Student: The target is a Myxococcota protein containing a twin-arginine translocation signal domain, and the binder is a nanobody, numbered sequentially along its chain.

Target: MLAEDPLDGPPVSRRRWLQTGAAILGALTGVGYAGSASAATRVVALGEVASKVRRDERWLERELKKALKAELARIELPKNARDHFVLSVSLTQLFTKQREGRDPKRGEAESTAVISAVLRKAKGGTLHAILRGKATAVDSHVDAREIELSALHGAVHSALRRVPDAIST

Starting nanobody: EVQLVESGGGLVQAGGSLRLSCAASGSISDLNLMGWYRQAPGKQRVVVASILRDGDADYSNSVKGRFTISRDNAKNTVYLQMNSLKPEDTAVYYCWLFEPPNRRYWGQGTQVTVSS

Co-folded model of the target and the binder:
């Protein structure tokens, strides 16, 4: 049904886009027409979440799941969707490097996160859309995980903002 | 709005111990990272330790094995247990809280002085 956008560069382009709850939030599914009796599910449920990089660092997967749940809870999903969807997400890049800043004595760190989000119909598992998100965070003299978390959340936002349109078309 | 209040600094002889506390108040999301930075006289502020809400901690190499960061999520309080203190640990220690993607808060700092 819906097309995927090519990836991507800086986080600013809505054209590279590639977007409830809701597997956790689906537990409150006395909600609307999204509720299937068998699953108490929302229109979009969170499926598999994994990191394809730095796999021994389990905190990355945990923080990715948290960011995804938070973003799905924030976005408005169509009430009249004909299908229910499962969103599976992989962190495919997380790269942090040192950059020279404007002030040579204030070195900068830069972290870029890239995620791939696959939207499949719940019935049959048919591929519906592939959404990619990318974000880069830059700051000086900060904790490395702060920069990486900033980039990770940005990439999640970048991908998931397109989910409502992807499932509506 | 988040406010951070540090305590526990002071003067100690080399080899001694101190415990720093930092209580966070205000509207704080569950997606936070807390930690400690320090700034020695004439130097840049640098990270000492950080901790995620699930207790996953990270340390700078200069303090590994001597310092322990912990947190009490019910009190929104982070602690830094500093053992085997050295004169080079002398600095103002700043509590810090980060809320992704970009919100950062600082405490006022507490002085730690380690004498020979």
């Amino acid at each position: 049904m819906l097309a995927e956008d090519p990836l991507d560069g800086p986080p600013v382009s809505r054209r590279r886009w590639l977007q409830t709850g809701a597997a956790i939030l689906g537990a409150l599914t006395g909600v609307g027409y999204a509720g299937s009796a068998s699953a108490a599910t929302r229109v979009v449920a969170l499926g598999e979440v994994a990191s394809k990089v730095r796999r021994d660092e389990r905190w990355l997967e945990r923080e990715l799941k948290k960011a995804l749940k938070a973003e799905l809870a924030r976005i408005e999903l169509p009430k009249n969707a004909r299908d229910h969807f499962v969103l599976s997400v992989s962190l495919t890049q997380l790269f942090t490097k040192q950059r020279e800043g404007r002030d040579p004595k204030r070195g900068e760190a830069e972290s870029t996160a890239v995620i791939s989000a696959v939207l499949r119909k719940a019935k049959g598992g048919t591929l519906h859309a592939i959404l990619r998100g990318k974000a880069t965070a830059v700051d000086s003299h900060v904790d490395a995980r702060e920069i990486e978390l900033s980039a990770l959340h940005g990439a999640v936002h970048s991908a998931l903002r397109r989910v409502p349109d992807a499932i509506s078309t | 709005e988040v406010q951070l209040v540090e305590s526990g600094g002071g003067l100690v002889q080399a080899g001694g111990s101190l415990r720093l506390s930092c209580a966070a108040s205000g509207s704080i999301s569950d997606l936070n990272l807390m930690g400690w930075y320090r700034q020695a006289p004439g130097k840049q502020r640098v990270v000492v330790a950080s901790i995620l809400r699930d207790g996953d901690a990270d340390y700078s190499n200069s303090v590994k094995g001597r310092f322990t960061i912990s947190r009490d999520n019910a009190k929104n309080t982070v602690y830094l247990q500093m053992n085997s203190l050295k004169p080079e640990d002398t600095a103002v220690y700043y509590c810090w809280l980060f809320e992704p993607p970009n919100r950062r808060y600082w405490g006022q700092g507490t002085q730690v002085t380690v004498s020979s």

What is the site like?

Tutor: It is mostly helical and rich in charge. One stretch of the target supplies Trp59, Arg62, Glu63 and Lys66, and another runs from Asp139 to His153, with Arg15 and Trp17 also contributing. All structures and binding effects here are a model's predictions, with no assay behind them.

Student: What does D54S+P101F do? In the binder's CDR2, Asp54 forms a salt bridge with the target's Arg62, near Glu63. In CDR3, Pro101's backbone hydrogen-bonds to Ser150.

Tutor: The predicted effect is strongly negative, and no reliable binding mode emerges. Losing the charge pair or the proline's rigidity could each be responsible.

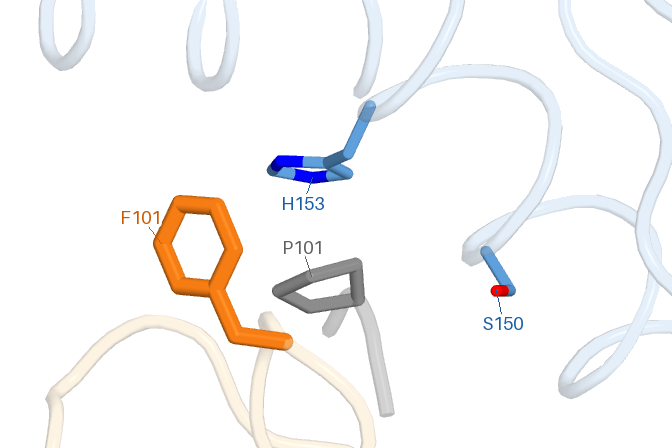
P101F overlaid on the earlier pose near Ser150 and His153, with the old side chain gray, the new one orange and target residues blue. Dashes in these pictures mark polar contacts in a single prediction; the text follows the consensus of the predictions, so the two can differ.

Student: And L31S+S50N+E99Q? Leu31 in CDR1 rests against the target's Lys66, Ser50 in CDR2 hydrogen-bonds to Asp143, and Glu99 in CDR3 has no lasting contact.

Tutor: This design is predicted to boost binding and becomes the current lead. Ser31 stays against Lys66 and adds hydrogen bonds to Glu63 and His153. Asn50 bonds to both Asp143 and Arg145, while Gln99 remains uninvolved. Elsewhere, the binder's Asp56 meets Trp59 and Asp58 no longer crowds the like-charged Asp143, though Trp96 loses its hydrogen bond to Glu146. Small polar groups seem to suit these charged surroundings, but the credit cannot be divided.

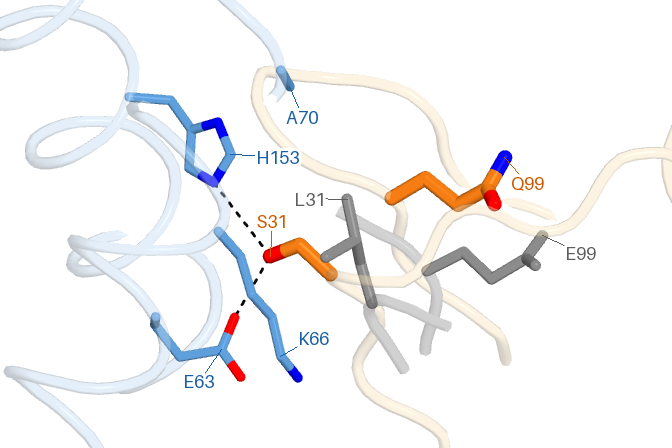
L31S and E99Q, with the target's Glu63, Lys66, Ala70 and His153.

Student: What about N50W, replacing that link to the target's Asp143 and Arg145?

Tutor: It is predicted to be very damaging, leaving no credible complex. An amide can donate and accept hydrogen bonds between opposite charges. Tryptophan cannot do both, and is probably too bulky.

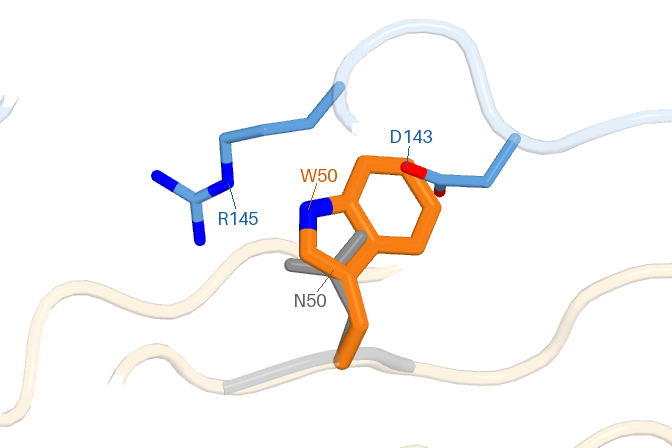
N50W overlaid on the earlier pose beside Asp143 and Arg145.

Student: Pro100 in CDR3 lies against the target's Leu149 and His153. How does P100Y fare?

Tutor: The calculation strongly disfavors it and cannot place the binder with confidence. Proline may provide a compact fit and a loop shape that tyrosine does not reproduce.

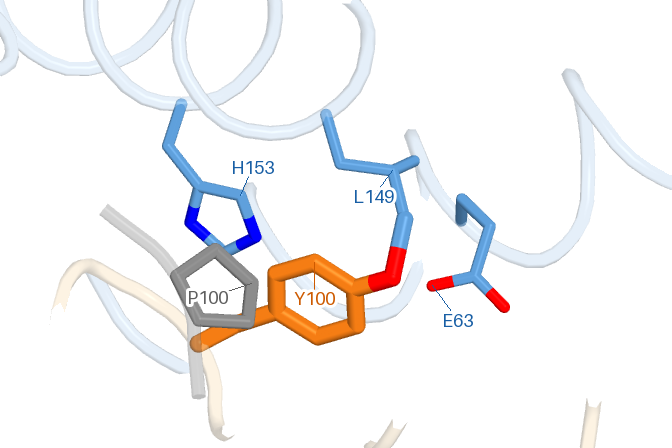
P100Y with the target's Glu63, Leu149 and His153.

Student: Consider D56E+R104D. Asp56 in CDR2 touches the target's Trp59 and holds Arg145 by a salt bridge and a backbone hydrogen bond. Arg104 in CDR3 pairs with Asp139 and Glu146.

Tutor: That is predicted to weaken binding greatly, with no dependable pose. Putting an acid beside the target's acids is the likelier problem, though the longer Glu56 may contribute.

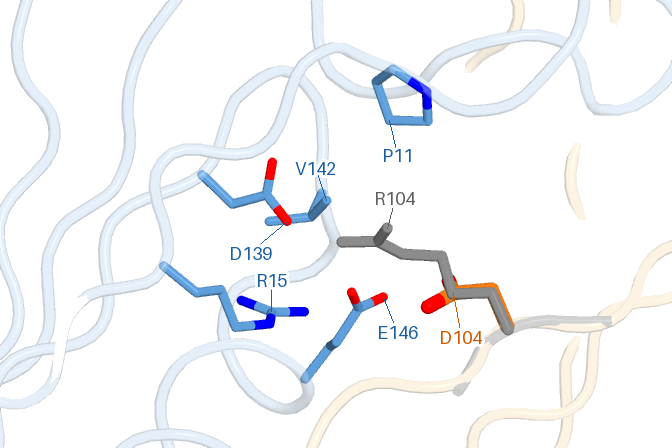
R104D overlaid on the earlier pose near Arg15, Asp139 and Glu146.

Student: What happens with S31H, where serine bonds to the target's Glu63 and His153 and touches Lys66?

Tutor: It is predicted to diminish binding sharply, and the placement becomes uncertain. Histidine can hydrogen-bond too, but its ring probably cannot reproduce the geometry of serine's short hydroxyl.

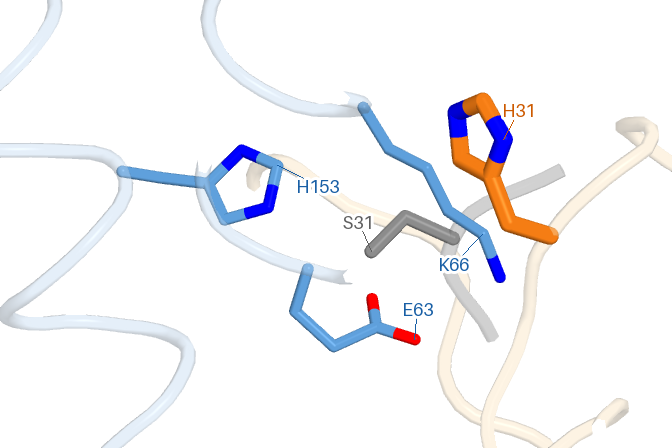
S31H overlaid on the earlier pose among Glu63, Lys66 and His153.

Student: How about A57T+D58S+P100F? Ala57 and Asp58 in CDR2 only graze the target's Arg145, while Pro100 contacts Leu149 and His153.

Tutor: The predicted effect is heavily negative, without a trustworthy pose. The tyrosine result makes the proline replacement a suspect, but this design cannot isolate it.

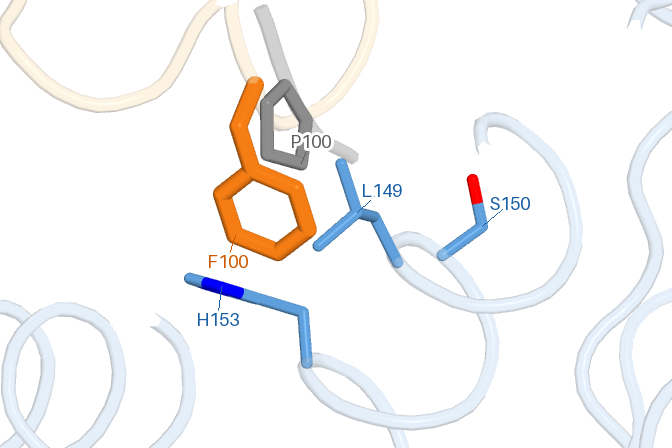
P100F with the target's Leu149, Ser150 and His153.

Student: And L52D+F98N? Leu52 in CDR2 sits against the target's Trp59, Glu63 and Arg145, and Phe98 in CDR3 against Glu146.

Tutor: The pair is strongly disfavored by the calculation, which finds no convincing complex. Both mutations remove nonpolar surface, and Asp52 would bring a negative charge near Glu63. Either could matter.

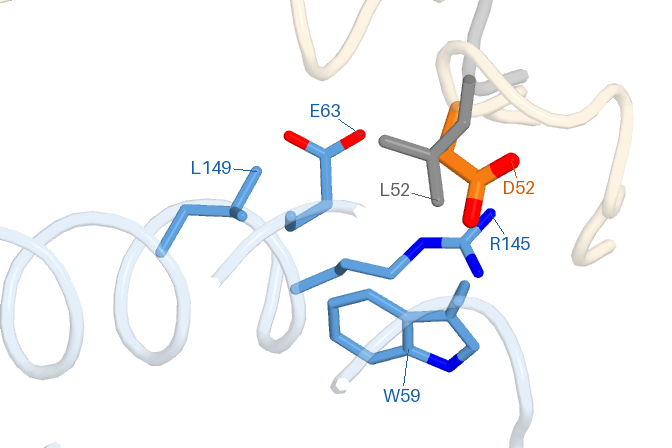
L52D overlaid on the earlier pose near Trp59, Glu63, Arg145 and Leu149.

Student: Arg53 in CDR2 just brushes the target's Lys66. What does R53S do?

Tutor: It is predicted to strengthen binding, so this design is now the current lead. Ser53 hydrogen-bonds to Lys66, and the binder's Phe98 gains contact with Arg15. Replacing a positive charge beside lysine with a hydrogen-bond acceptor plausibly explains the gain.

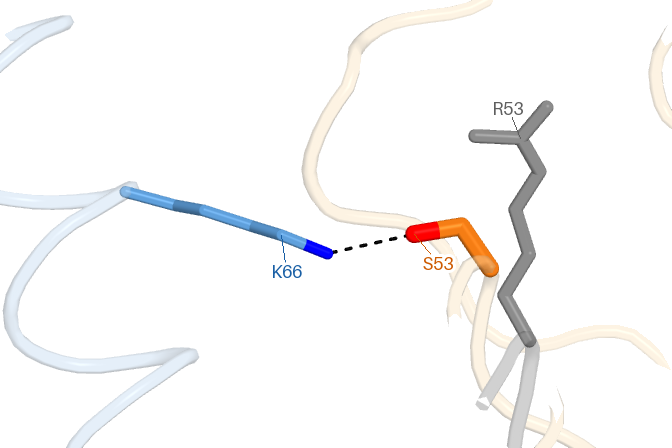
R53S beside the target's Lys66.

Student: What of F98I+P100F? Phe98 now contacts the target's Arg15 and Glu146, and Pro100 still meets Leu149 and His153.

Tutor: This is predicted to diminish binding. Phe100 keeps the proline's partners and adds Ser150, so an aromatic ring can be accommodated there. However, Ile98 only skims Glu146 and Ser150, and the binder's Ser31 loses Glu63, Lys66 and His153. The altered CDR3 may shift CDR1 away from the target.

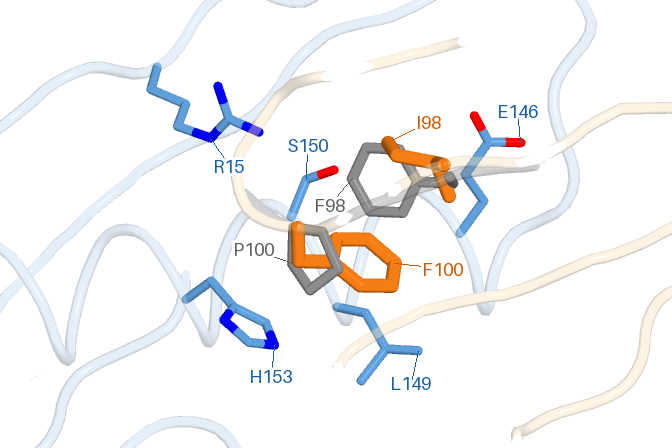
F98I and P100F with the target's Arg15, Glu146, Leu149, Ser150 and His153.

Student: And P101L+R104M? Pro101 touches the target's Trp17, and its backbone bonds to Arg15 and Ser150. Arg104 pairs with Asp139 and Glu146, though it lies near Arg15.

Tutor: The predicted effect is severely negative, with no settled pose. Methionine cannot form salt bridges, and leucine may loosen the loop. Any relief of repulsion from Arg15 apparently fails to compensate.

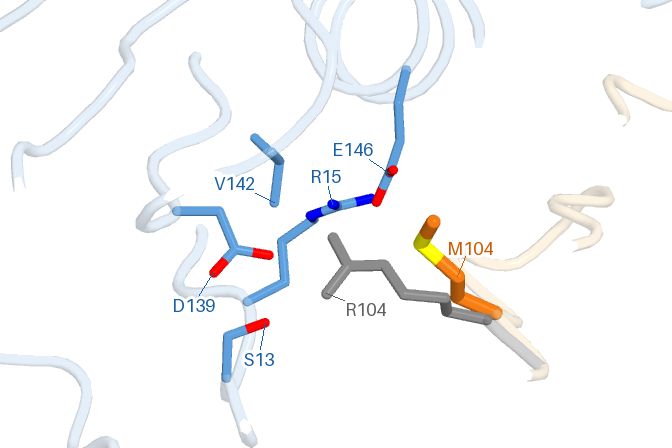
R104M overlaid on the earlier pose near Arg15, Asp139 and Glu146.

Student: What about P100G+R103K? Pro100 has its contacts with the target's Leu149 and His153, while Arg103 in CDR3 has no consistent partner.

Tutor: It is predicted to be highly damaging, and no pose is reliable. Glycine offers little packing and much flexibility, so I suspect it more than the conservative lysine.

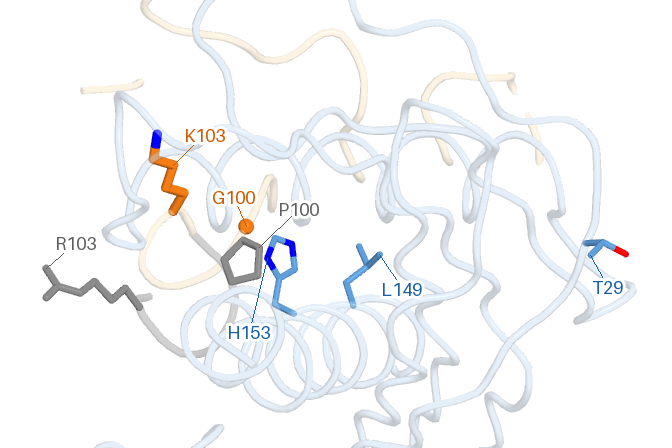
P100G and R103K with the target's Thr29, Leu149 and His153.

Student: How does D58S fare alone, given Asp58's marginal contact with the target's Arg145?

Tutor: It is predicted to be tolerated, with essentially no change, and the current lead stays. Ser58 is just as peripheral. That suggests Ala57 or Pro100 was the sensitive position in A57T+D58S+P100F.

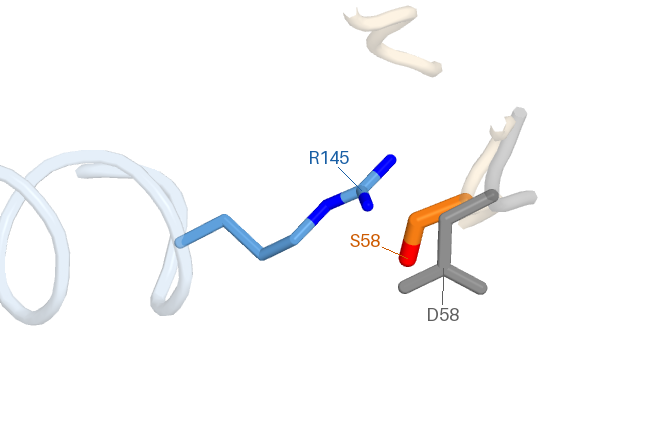
D58S near the target's Arg145.

Student: And D54E+R103I? Asp54 pairs with the target's Arg62, and Arg103 still lacks a partner.

Tutor: The combination is predicted to be advantageous and becomes the current lead. Glu54 lies along Arg62 and forms salt bridges with both Arg62 and Lys66, despite nearby Glu63. The binder's Asp56 gives up its Trp59 contact and its salt bridge to Arg145. Glutamate's longer reach probably helps, although Ile103, which makes no stable contact, could act indirectly.

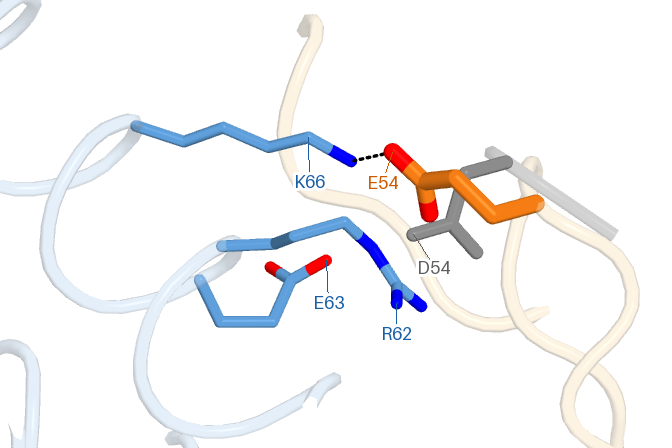
D54E with the target's Arg62, Glu63 and Lys66.

Student: What does E54Q+A57D+P101E do? Glu54 bridges the target's Arg62 and Lys66, Ala57 grazes Arg145, and Pro101 engages Arg15, Trp17 and Ser150.

Tutor: It is predicted to weaken binding drastically, leaving the pose unresolved. Glutamine keeps the reach but loses the charge. With a proline also removed and new acids added, the cause remains ambiguous.

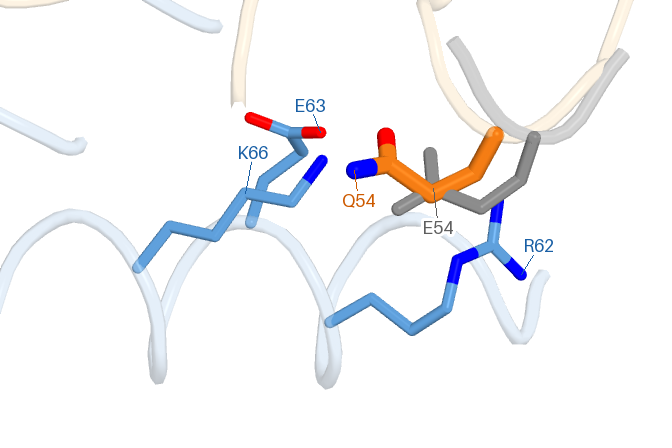
E54Q overlaid on the earlier pose near Arg62, Glu63 and Lys66.

Student: And S31D+L52Y? Ser31 bonds to the target's Glu63 and His153 beside Lys66, and Leu52 rests on Trp59 and Arg145.

Tutor: The calculation heavily disfavors this design and yields no secure placement. Asp31 may be repelled by Glu63, and Tyr52 may overfill the leucine's space.

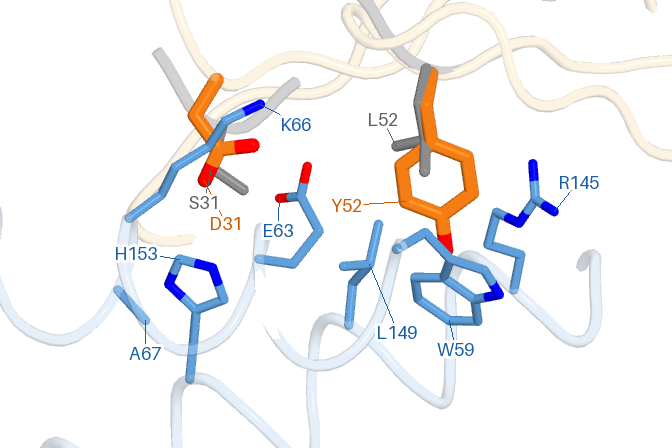
S31D and L52Y overlaid on the earlier pose near Trp59, Glu63, Lys66, Arg145 and His153.

Student: Which design is best overall?

Tutor: The one carrying L31S+S50N+R53S+D54E+E99Q+R103I. It is predicted to bind far better than the start, with a confidently modelled interface.

Final nanobody: EVQLVESGGGLVQAGGSLRLSCAASGSISDSNLMGWYRQAPGKQRVVVANILSEGDADYSNSVKGRFTISRDNAKNTVYLQMNSLKPEDTAVYYCWLFQPPNIRYWGQGTQVTVSS

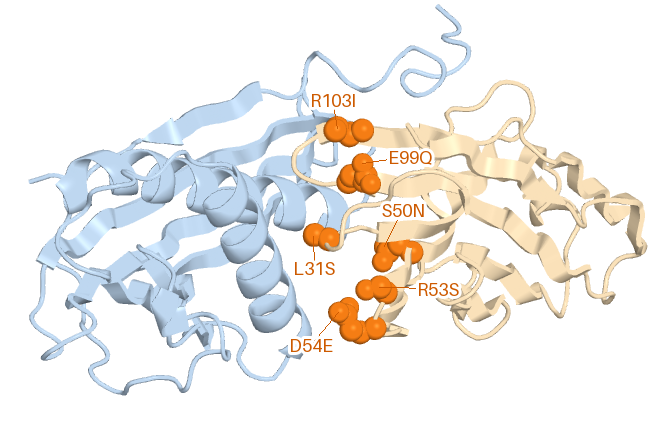
The final complex, with the target pale blue, the binder pale orange and side chains that differ from the start as orange spheres.

Student: So what does this target want from a binder?

Tutor: The predictions favor compact polar residues facing its charges: Ser31 for the target's Glu63 and His153, Asn50 for Asp143 and Arg145, and Ser53 for Lys66. They also favor complementary charges, with Glu54 reaching Arg62 and Lys66, Asp56 pairing with Arg62, and Arg104 meeting Asp139 and Glu146.

For packing, they favor keeping Leu52 against the target's Trp59, Phe98 against Glu146, Pro100 against Leu149 and His153, and Pro101 against Trp17. Much of that evidence comes from combined mutations. The binder's Leu33, Tyr37, Gln44, Val47 and Trp96 also contact the target but are never varied, while position 58 accepts serine.

The predictions argue against bulky rings at binder positions 31 and 50, a positive charge beside the target's Lys66, acids facing its acidic patches, and replacing either CDR3 proline.